The binder covered a mostly helical surface of a bacterial aminoglycoside phosphotransferase, where a stretch from the middle of the chain lies beside the C-terminal helix. Tryptophan and leucine side chains formed the center of this patch, and charged residues, most of them acidic, surrounded it. All structures and outcomes described here were computed from predicted complexes and their interfaces, and none was measured.

Target sequence: MSVELAPALEEVLRPVLGDVTVENLQRLTGGASRTTWAFSAHARSRSGTAHARSESDTAHARSESDTAQTGGAGRPLILRTGARDDIHASMELEAKVQQRAAAAGAPVPHIVNADNSPAAVGAPYLICDAIAGETIVRRIFRGLDDGGRARLLEQCATALAAIHRADPAGIGLTSPDDLAGWRSRLDEIGDTTATFEWTFRRLADARPEPSPMRLVHGDFRMGNLIVDESGLAAVLDWELTHIGEIYEDLAWFCIRAWRFGAPETLGAGGLGSVETFLQAYESAADTSLDRNTFRWWLTVATLRWGVICRHQAERHLSGESPSVELAAIGRRVSETEWDLLELLSGGGPR

Starting sequence of the 88-residue minibinder: MKKMSLEELIKQLKENPRLQKFLTKDVLGSGDPKELRDALMFAFAQLIKAKGGTKEDVQAVDKDKDIKKQLKNMSIEELKKLIKEIKK

The two are predicted to dock like this:
Amino acid sequence: MSVELAPALEEVLRPVLGDVTVENLQRLTGGASRTTWAFSAHARSRSGTAHARSESDTAHARSESDTAQTGGAGRPLILRTGARDDIHASMELEAKVQQRAAAAGAPVPHIVNADNSPAAVGAPYLICDAIAGETIVRRIFRGLDDGGRARLLEQCATALAAIHRADPAGIGLTSPDDLAGWRSRLDEIGDTTATFEWTFRRLADARPEPSPMRLVHGDFRMGNLIVDESGLAAVLDWELTHIGEIYEDLAWFCIRAWRFGAPETLGAGGLGSVETFLQAYESAADTSLDRNTFRWWLTVATLRWGVICRHQAERHLSGESPSVELAAIGRRVSETEWDLLELLSGGGPR
Amino acid sequence: MKKMSLEELIKQLKENPRLQKFLTKDVLGSGDPKELRDALMFAFAQLIKAKGGTKEDVQAVDKDKDIKKQLKNMSIEELKKLIKEIKK
Repeated sequence: MSVELAPALEEVLRPVLGDVTVENLQRLTGGASRTTWAFSAHARSRSGTAHARSESDTAHARSESDTAQTGGAGRPLILRTGARDDIHASMELEAKVQQRAAAAGAPVPHIVNADNSPAAVGAPYLICDAIAGETIVRRIFRGLDDGGRARLLEQCATALAAIHRADPAGIGLTSPDDLAGWRSRLDEIGDTTATFEWTFRRLADARPEPSPMRLVHGDFRMGNLIVDESGLAAVLDWELTHIGEIYEDLAWFCIRAWRFGAPETLGAGGLGSVETFLQAYESAADTSLDRNTFRWWLTVATLRWGVICRHQAERHLSGESPSVELAAIGRRVSETEWDLLELLSGGGPR
Repeated sequence: MKKMSLEELIKQLKENPRLQKFLTKDVLGSGDPKELRDALMFAFAQLIKAKGGTKEDVQAVDKDKDIKKQLKNMSIEELKKLIKEIKK
């Protein structure tokens, strides 16, 4: 931990929250491209101790239940930092996108501040409220019965509908070509398989008519959600956000990787069938989805995961002997190729 | 599963018309020998899967250097002739 991070955060927060002390600053595990800290901000006491408070002031300002409350007992916050690159949204762009999504009704953490300048904390940063809940998918599954899974699936569909109706204009979002991008990413490796090559050809030949361009999350999936007792509490990890087609997000949610071991009959994030998820989205968005278009995008999403896994494998092979992680990555590549064989034969999750 | 030679893969694919659907009229009309090779290799991967191969068996045929080399040494005319023979 940098010796000076807590004082820097106190300075950053002063214009927004007033005089605060930063307490319990700790680095969270995970986050390959970004660094994340949890902390709390506490209103600094005024000098002198003679200030009396009315019972109504103190009663409304306190919570007895946890450390996530705001006001005099502290405000739980998240700090994200990371150098600017060509792949991820800037911190200020992530903040603007989440504010647009919130205005459209999506559950996102409240943005406190964001700055692309490294001047204040040594790197570009975003500060938001910490949201209580569970993020570990296997723990989420253990806490849900069939009714809870169905409710969460509907809430995921509703959240995506809100995201996709948010206003994407005037904030600097890009609109990359997914298929061309993944073609380029695979070509960087210099090695391929017939399954990947045939898949690219079939996708190019069968590209559906374009659908309207919308705000796309870019990584909407189990593992990027906070779930609490009411269901979906927040959508996280907006760093891949862009302008694109709604089917990209819908299909990504439904690949094998985000089932976390759930059977193929629960193809939508392990929460329910793909068809149930699409119907929930249609209801929430008041629209009709083309299942052939969705299937085309599910094939793109599966190929995307395969290319990602090939890049992960290249990083491990180039520098090290085989490891448990490399073996796990290799299984994901073979699983992805298998899934492509299914999809291109007319099979796959429904 | 035991590795199959190119000749054995071709024989088995001839005997499975359902898997020949990937060797389309558009593939036969292609001017790109790489497209023809990719279509054949994909059909072989599907064959291995249909014969009860594991995910690893499918990947192994897809990476088989000997089969790839044999197909790469064929002209586009030879590849088209091979596909027509399979579909007979």

The binder's fourth helix lay across target W198 and L341, while its fifth helix reached target T193 to T195 and S334 to W338. Each mutant carried one substitution and was compared with the working design, meaning the best design up to that point, initially the starting sequence.

F42H, in the fourth helix, had a strongly negative predicted effect. The phenylalanine had rested against target T195, W198, L341 and L344, joining the two halves of the patch, whereas the histidine mutant could not be placed reliably on the target. A smaller, more polar ring is probably a poor match for this largely hydrophobic site. F42 was retained.

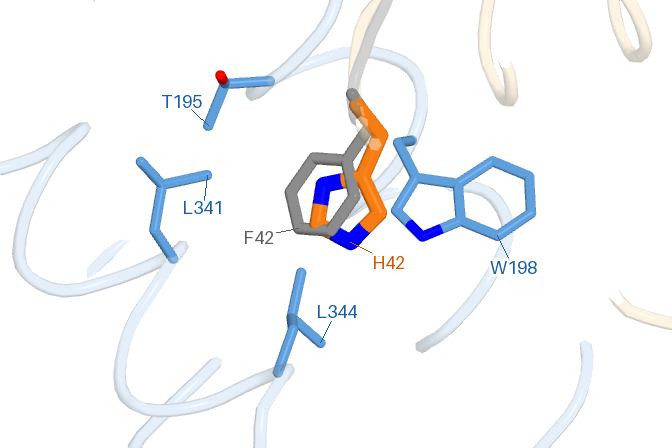
F42H laid onto the earlier design's pose, with the old side chain in gray, the new one in orange, and target T195, W198, L341 and L344 in blue. In every panel, a dashed line is a polar contact in that particular model; some don't hold up in repeat predictions, and the text doesn't count them.

With Q59H, in the fifth helix, predicted binding was much stronger. The glutamine had touched target S334 and hydrogen-bonded to E337. Histidine gave up S334 but kept a hydrogen bond to E337 and also lay against that residue. Nearby, binder K55 picked up S334, and binder D62 rearranged its hydrogen bonds, losing the one to target T193. A rigid ring that both donates a hydrogen bond and offers a flat surface may suit the glutamate better than a flexible amide does. This mutant became the working design.

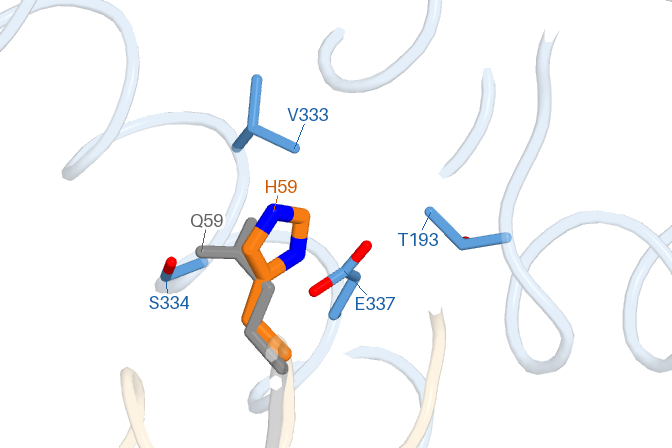
Q59H with target T193, V333, S334 and E337.

A45S, in the fourth helix, was strongly disfavored by the calculation. Both alanine and serine contacted target L341, so the contacts alone did not explain the loss. One possibility is that a hydroxyl beside a leucine sheds water without finding a hydrogen-bonding partner in return.

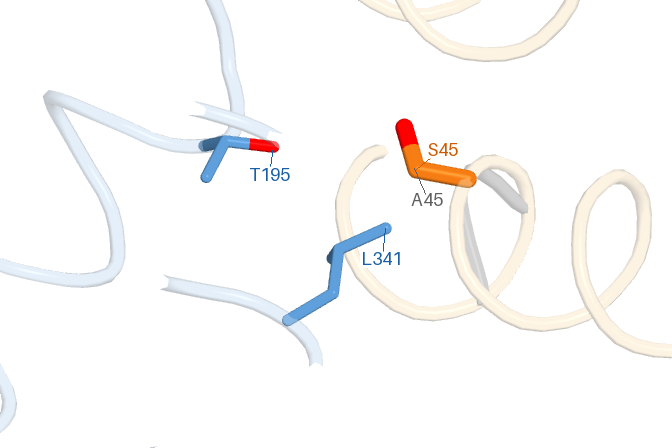
A45S with target T195 and L341.

A45M left predicted binding essentially unchanged. Methionine also met target L341, while binder V58 lost its contact with that leucine and binder D62 altered its contacts with target A194. Taken with the serine result, this suggested that nonpolar character mattered more than size at position 45. The working design kept alanine.

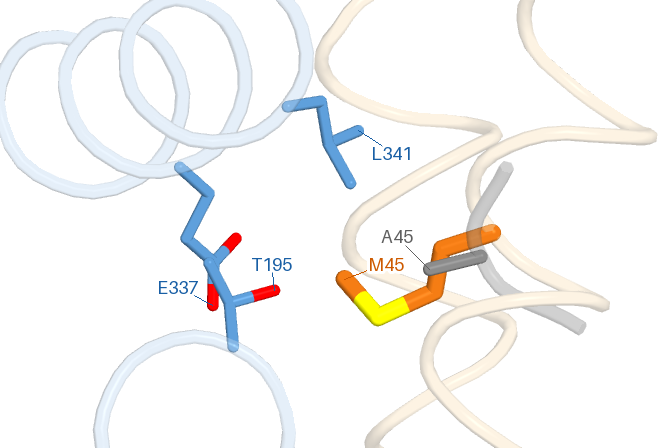
A45M with target T195, E337 and L341.

Predicted affinity fell sharply with E56T, in the fifth helix. The glutamate had only grazed target R331, and threonine made no consistent contact with the target, although binder D62 gained hydrogen bonds to target T193 and the A194 backbone. These changes did not account for so large a drop. Loss of a longer-range attraction to R331, or of a residue that supported the binder's own structure, may have contributed.

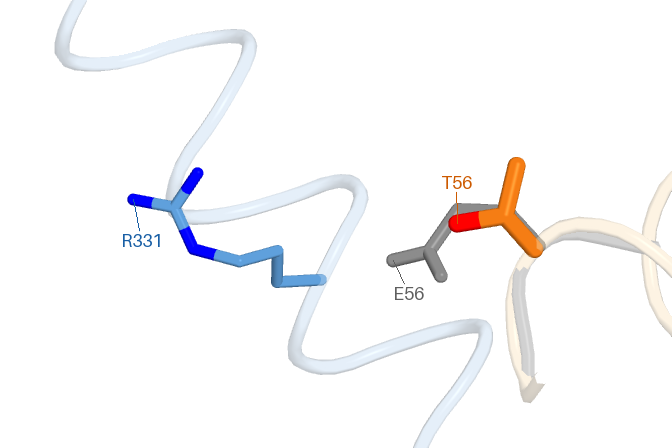
E56T with target R331.

A39R, in the fourth helix, made predicted binding much weaker. Alanine had sat against target W198, and arginine did the same without gaining a salt bridge. The contact itself therefore offered no explanation, but a long, charged side chain is plausibly hard to accommodate where a methyl group had let the helix approach the indole ring.

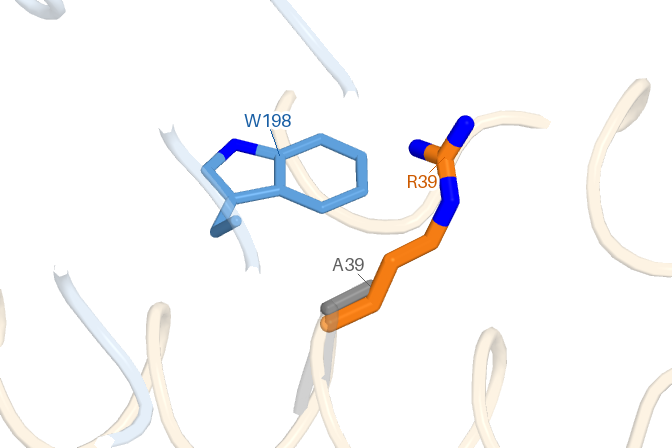
A39R with target W198.

The predicted effect of D62N, in the fifth helix, was about neutral. Aspartate had contacted target T193 to T195, with hydrogen bonds to A194 and T195, but it lay near the like charge of E337. Asparagine removed that repulsion and hydrogen-bonded to both T195 and E337, while giving up the backbone hydrogen bonds and close fit along T193 to T195. The gains and losses may have canceled, and D62 stayed.

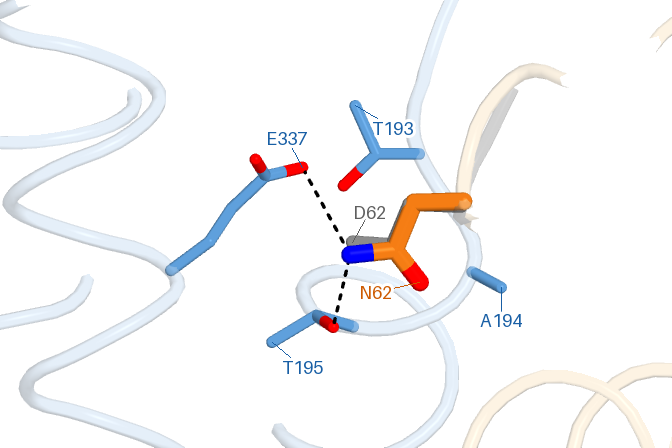
D62N with target T193, A194, T195 and E337.

E35A, in the fourth helix, was neither favored nor disfavored by the calculation. Glutamate had formed a salt bridge with target R201 while sitting close to the acidic D205. Alanine still touched R201 but had neither charge interaction. The bridge may have been dispensable because it came with a repulsion, and because binder D32 and D38 also paired with R201. The substitution was not carried forward.

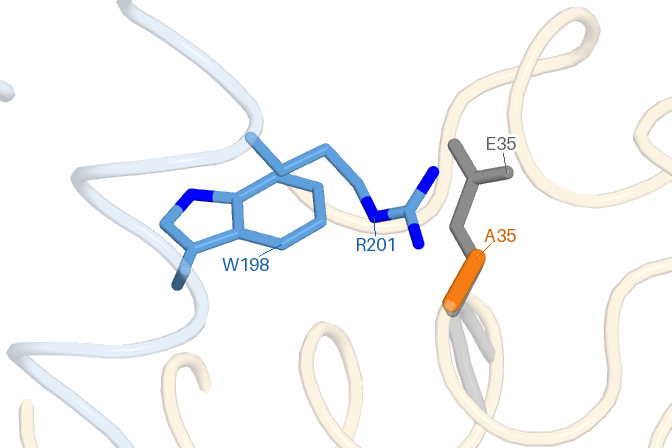
E35A with target W198 and R201.

K49Q, further along the fourth helix, greatly reduced predicted binding. Lysine had stretched across target W338 and L341 to form a salt bridge with E342. Glutamine preserved the contacts with W338 and L341 but lost E342, and binder Q46 lost its hold on L341. New contacts between binder K21 and target S345 evidently did not compensate. The result suggested that a positive charge was valuable at this acidic edge.

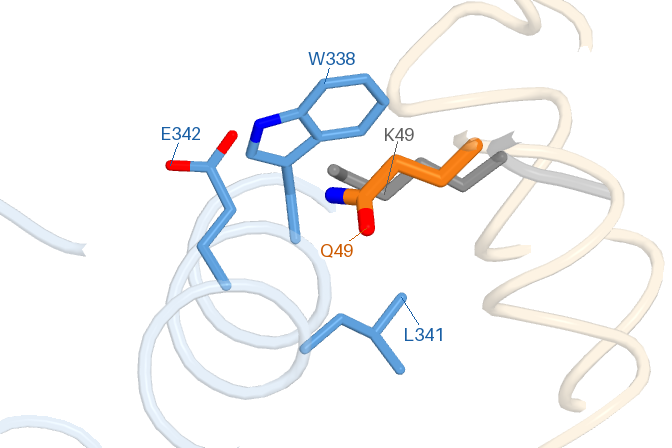
K49Q with target W338, L341 and E342.

For K49V, the predicted effect was strongly negative. The short, branched valine reached only target W338, leaving L341 and E342 behind. Both replacements at this position removed the salt bridge, which supported the inference that lysine fitted by combining a long aliphatic stem with a charged tip.

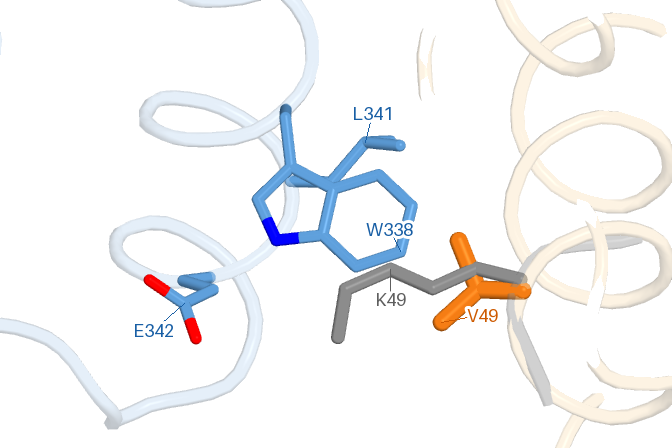
K49V with target W338, L341 and E342.

E56L gave much weaker predicted binding. The glutamate's marginal contact with target R331 was exchanged for an equally marginal one with S334, which again left the size of the effect unexplained. Because leucine favors helices, poor helix formation would not account for both mutants at position 56. Loss of the negative charge was a more plausible shared cause.

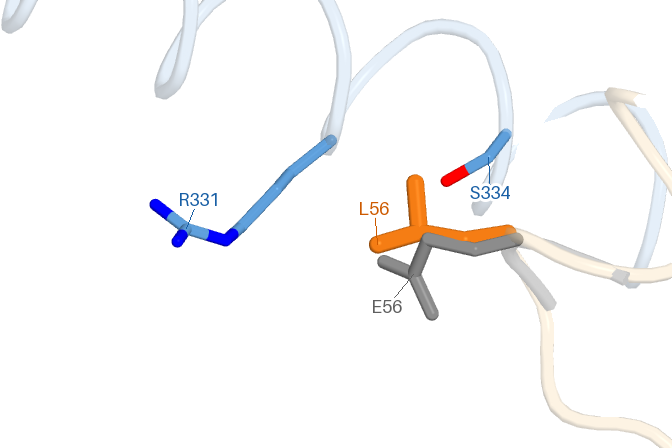
E56L with target R331 and S334.

With F42W, predicted affinity fell steeply. Instead of occupying the site formed by target T195, W198, L341 and L344, the tryptophan was modeled on a different surface, against E4, A120, V121 and G122, with a hydrogen bond to the A120 backbone. Binder D32 lost its salt bridge to target R201, and binder A45 lost target L341. The indole was probably too bulky for the original site, so phenylalanine appeared to offer a balance of size and hydrophobicity that neither histidine nor tryptophan matched.

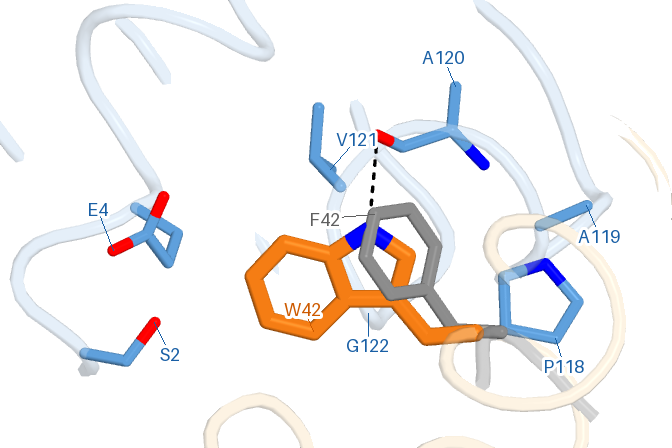
F42W with the old binder laid onto the new pose, showing target S2, E4 and P118 to G122.

K55P, in the fifth helix, improved predicted binding. Lysine had contacted target S334, E335 and W338 but placed its charge near R256. Proline kept S334 and W338 without that repulsion. Elsewhere, binder K63 gained a hydrogen bond to the backbone of target T192, binder D38 regained contact with target E197, and binder D62 lost its hydrogen bonds to target T195. Relief of the charge clash and the fit of a compact nonpolar ring against tryptophan may both have helped. K55P joined Q59H in the working design.

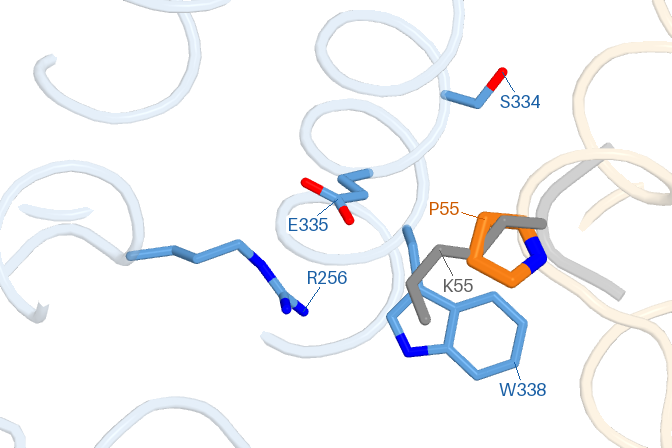
K55P with target R256, S334, E335 and W338.

Q46S, in the fourth helix, was disfavored by the calculation. Glutamine had lain against target L341 and hydrogen-bonded to its backbone and to S345, whereas serine only brushed L341. Binder D62 recovered contacts with target T195, but binder K63 lost its hydrogen bond to target T192. Serine was presumably too short to reach the polar groups at the end of the target helix, and Q46 was kept.

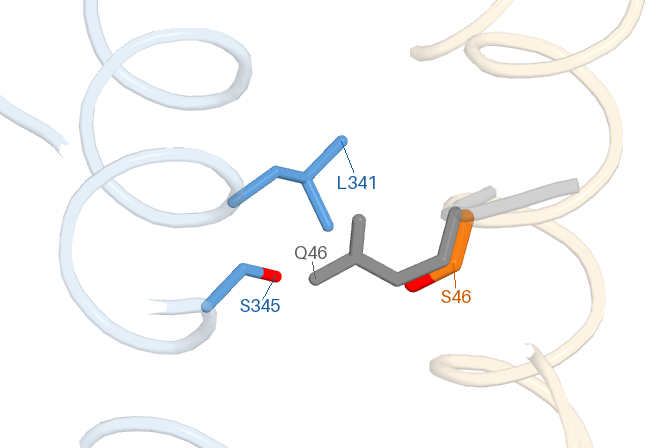
Q46S with target L341 and S345.

The best design overall carried Q59H and K55P. Its interface was modeled with confidence, and its predicted binding was much stronger than that of the starting design.

Final sequence: MKKMSLEELIKQLKENPRLQKFLTKDVLGSGDPKELRDALMFAFAQLIKAKGGTPEDVHAVDKDKDIKKQLKNMSIEELKKLIKEIKK

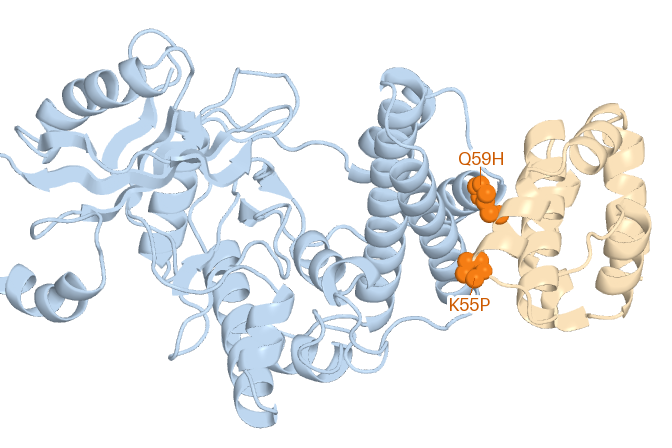
The whole final complex, with the target in pale blue, the binder in pale orange, and the side chains introduced by K55P and Q59H as orange spheres.

On this target, the predictions favored a closely fitted nonpolar center, with binder F42 among target W198, L341 and L344, a small residue at binder position 39, and a nonpolar one at position 45. Around it they favored polar side chains with enough reach: binder Q46 for the L341 backbone and S345, binder K49 for E342, and binder H59 for E337. Proline was preferred to lysine at binder position 55, near target W338 and R256, and glutamate was preferred at position 56 despite making little direct contact. The charges of binder E35 and D62 could each be removed with little predicted effect. The calculations argued against a more polar or bulkier ring at position 42, a hydroxyl at 45, a large charged residue at 39, a shortened side chain at 46, and loss of the charge at 49 or 56.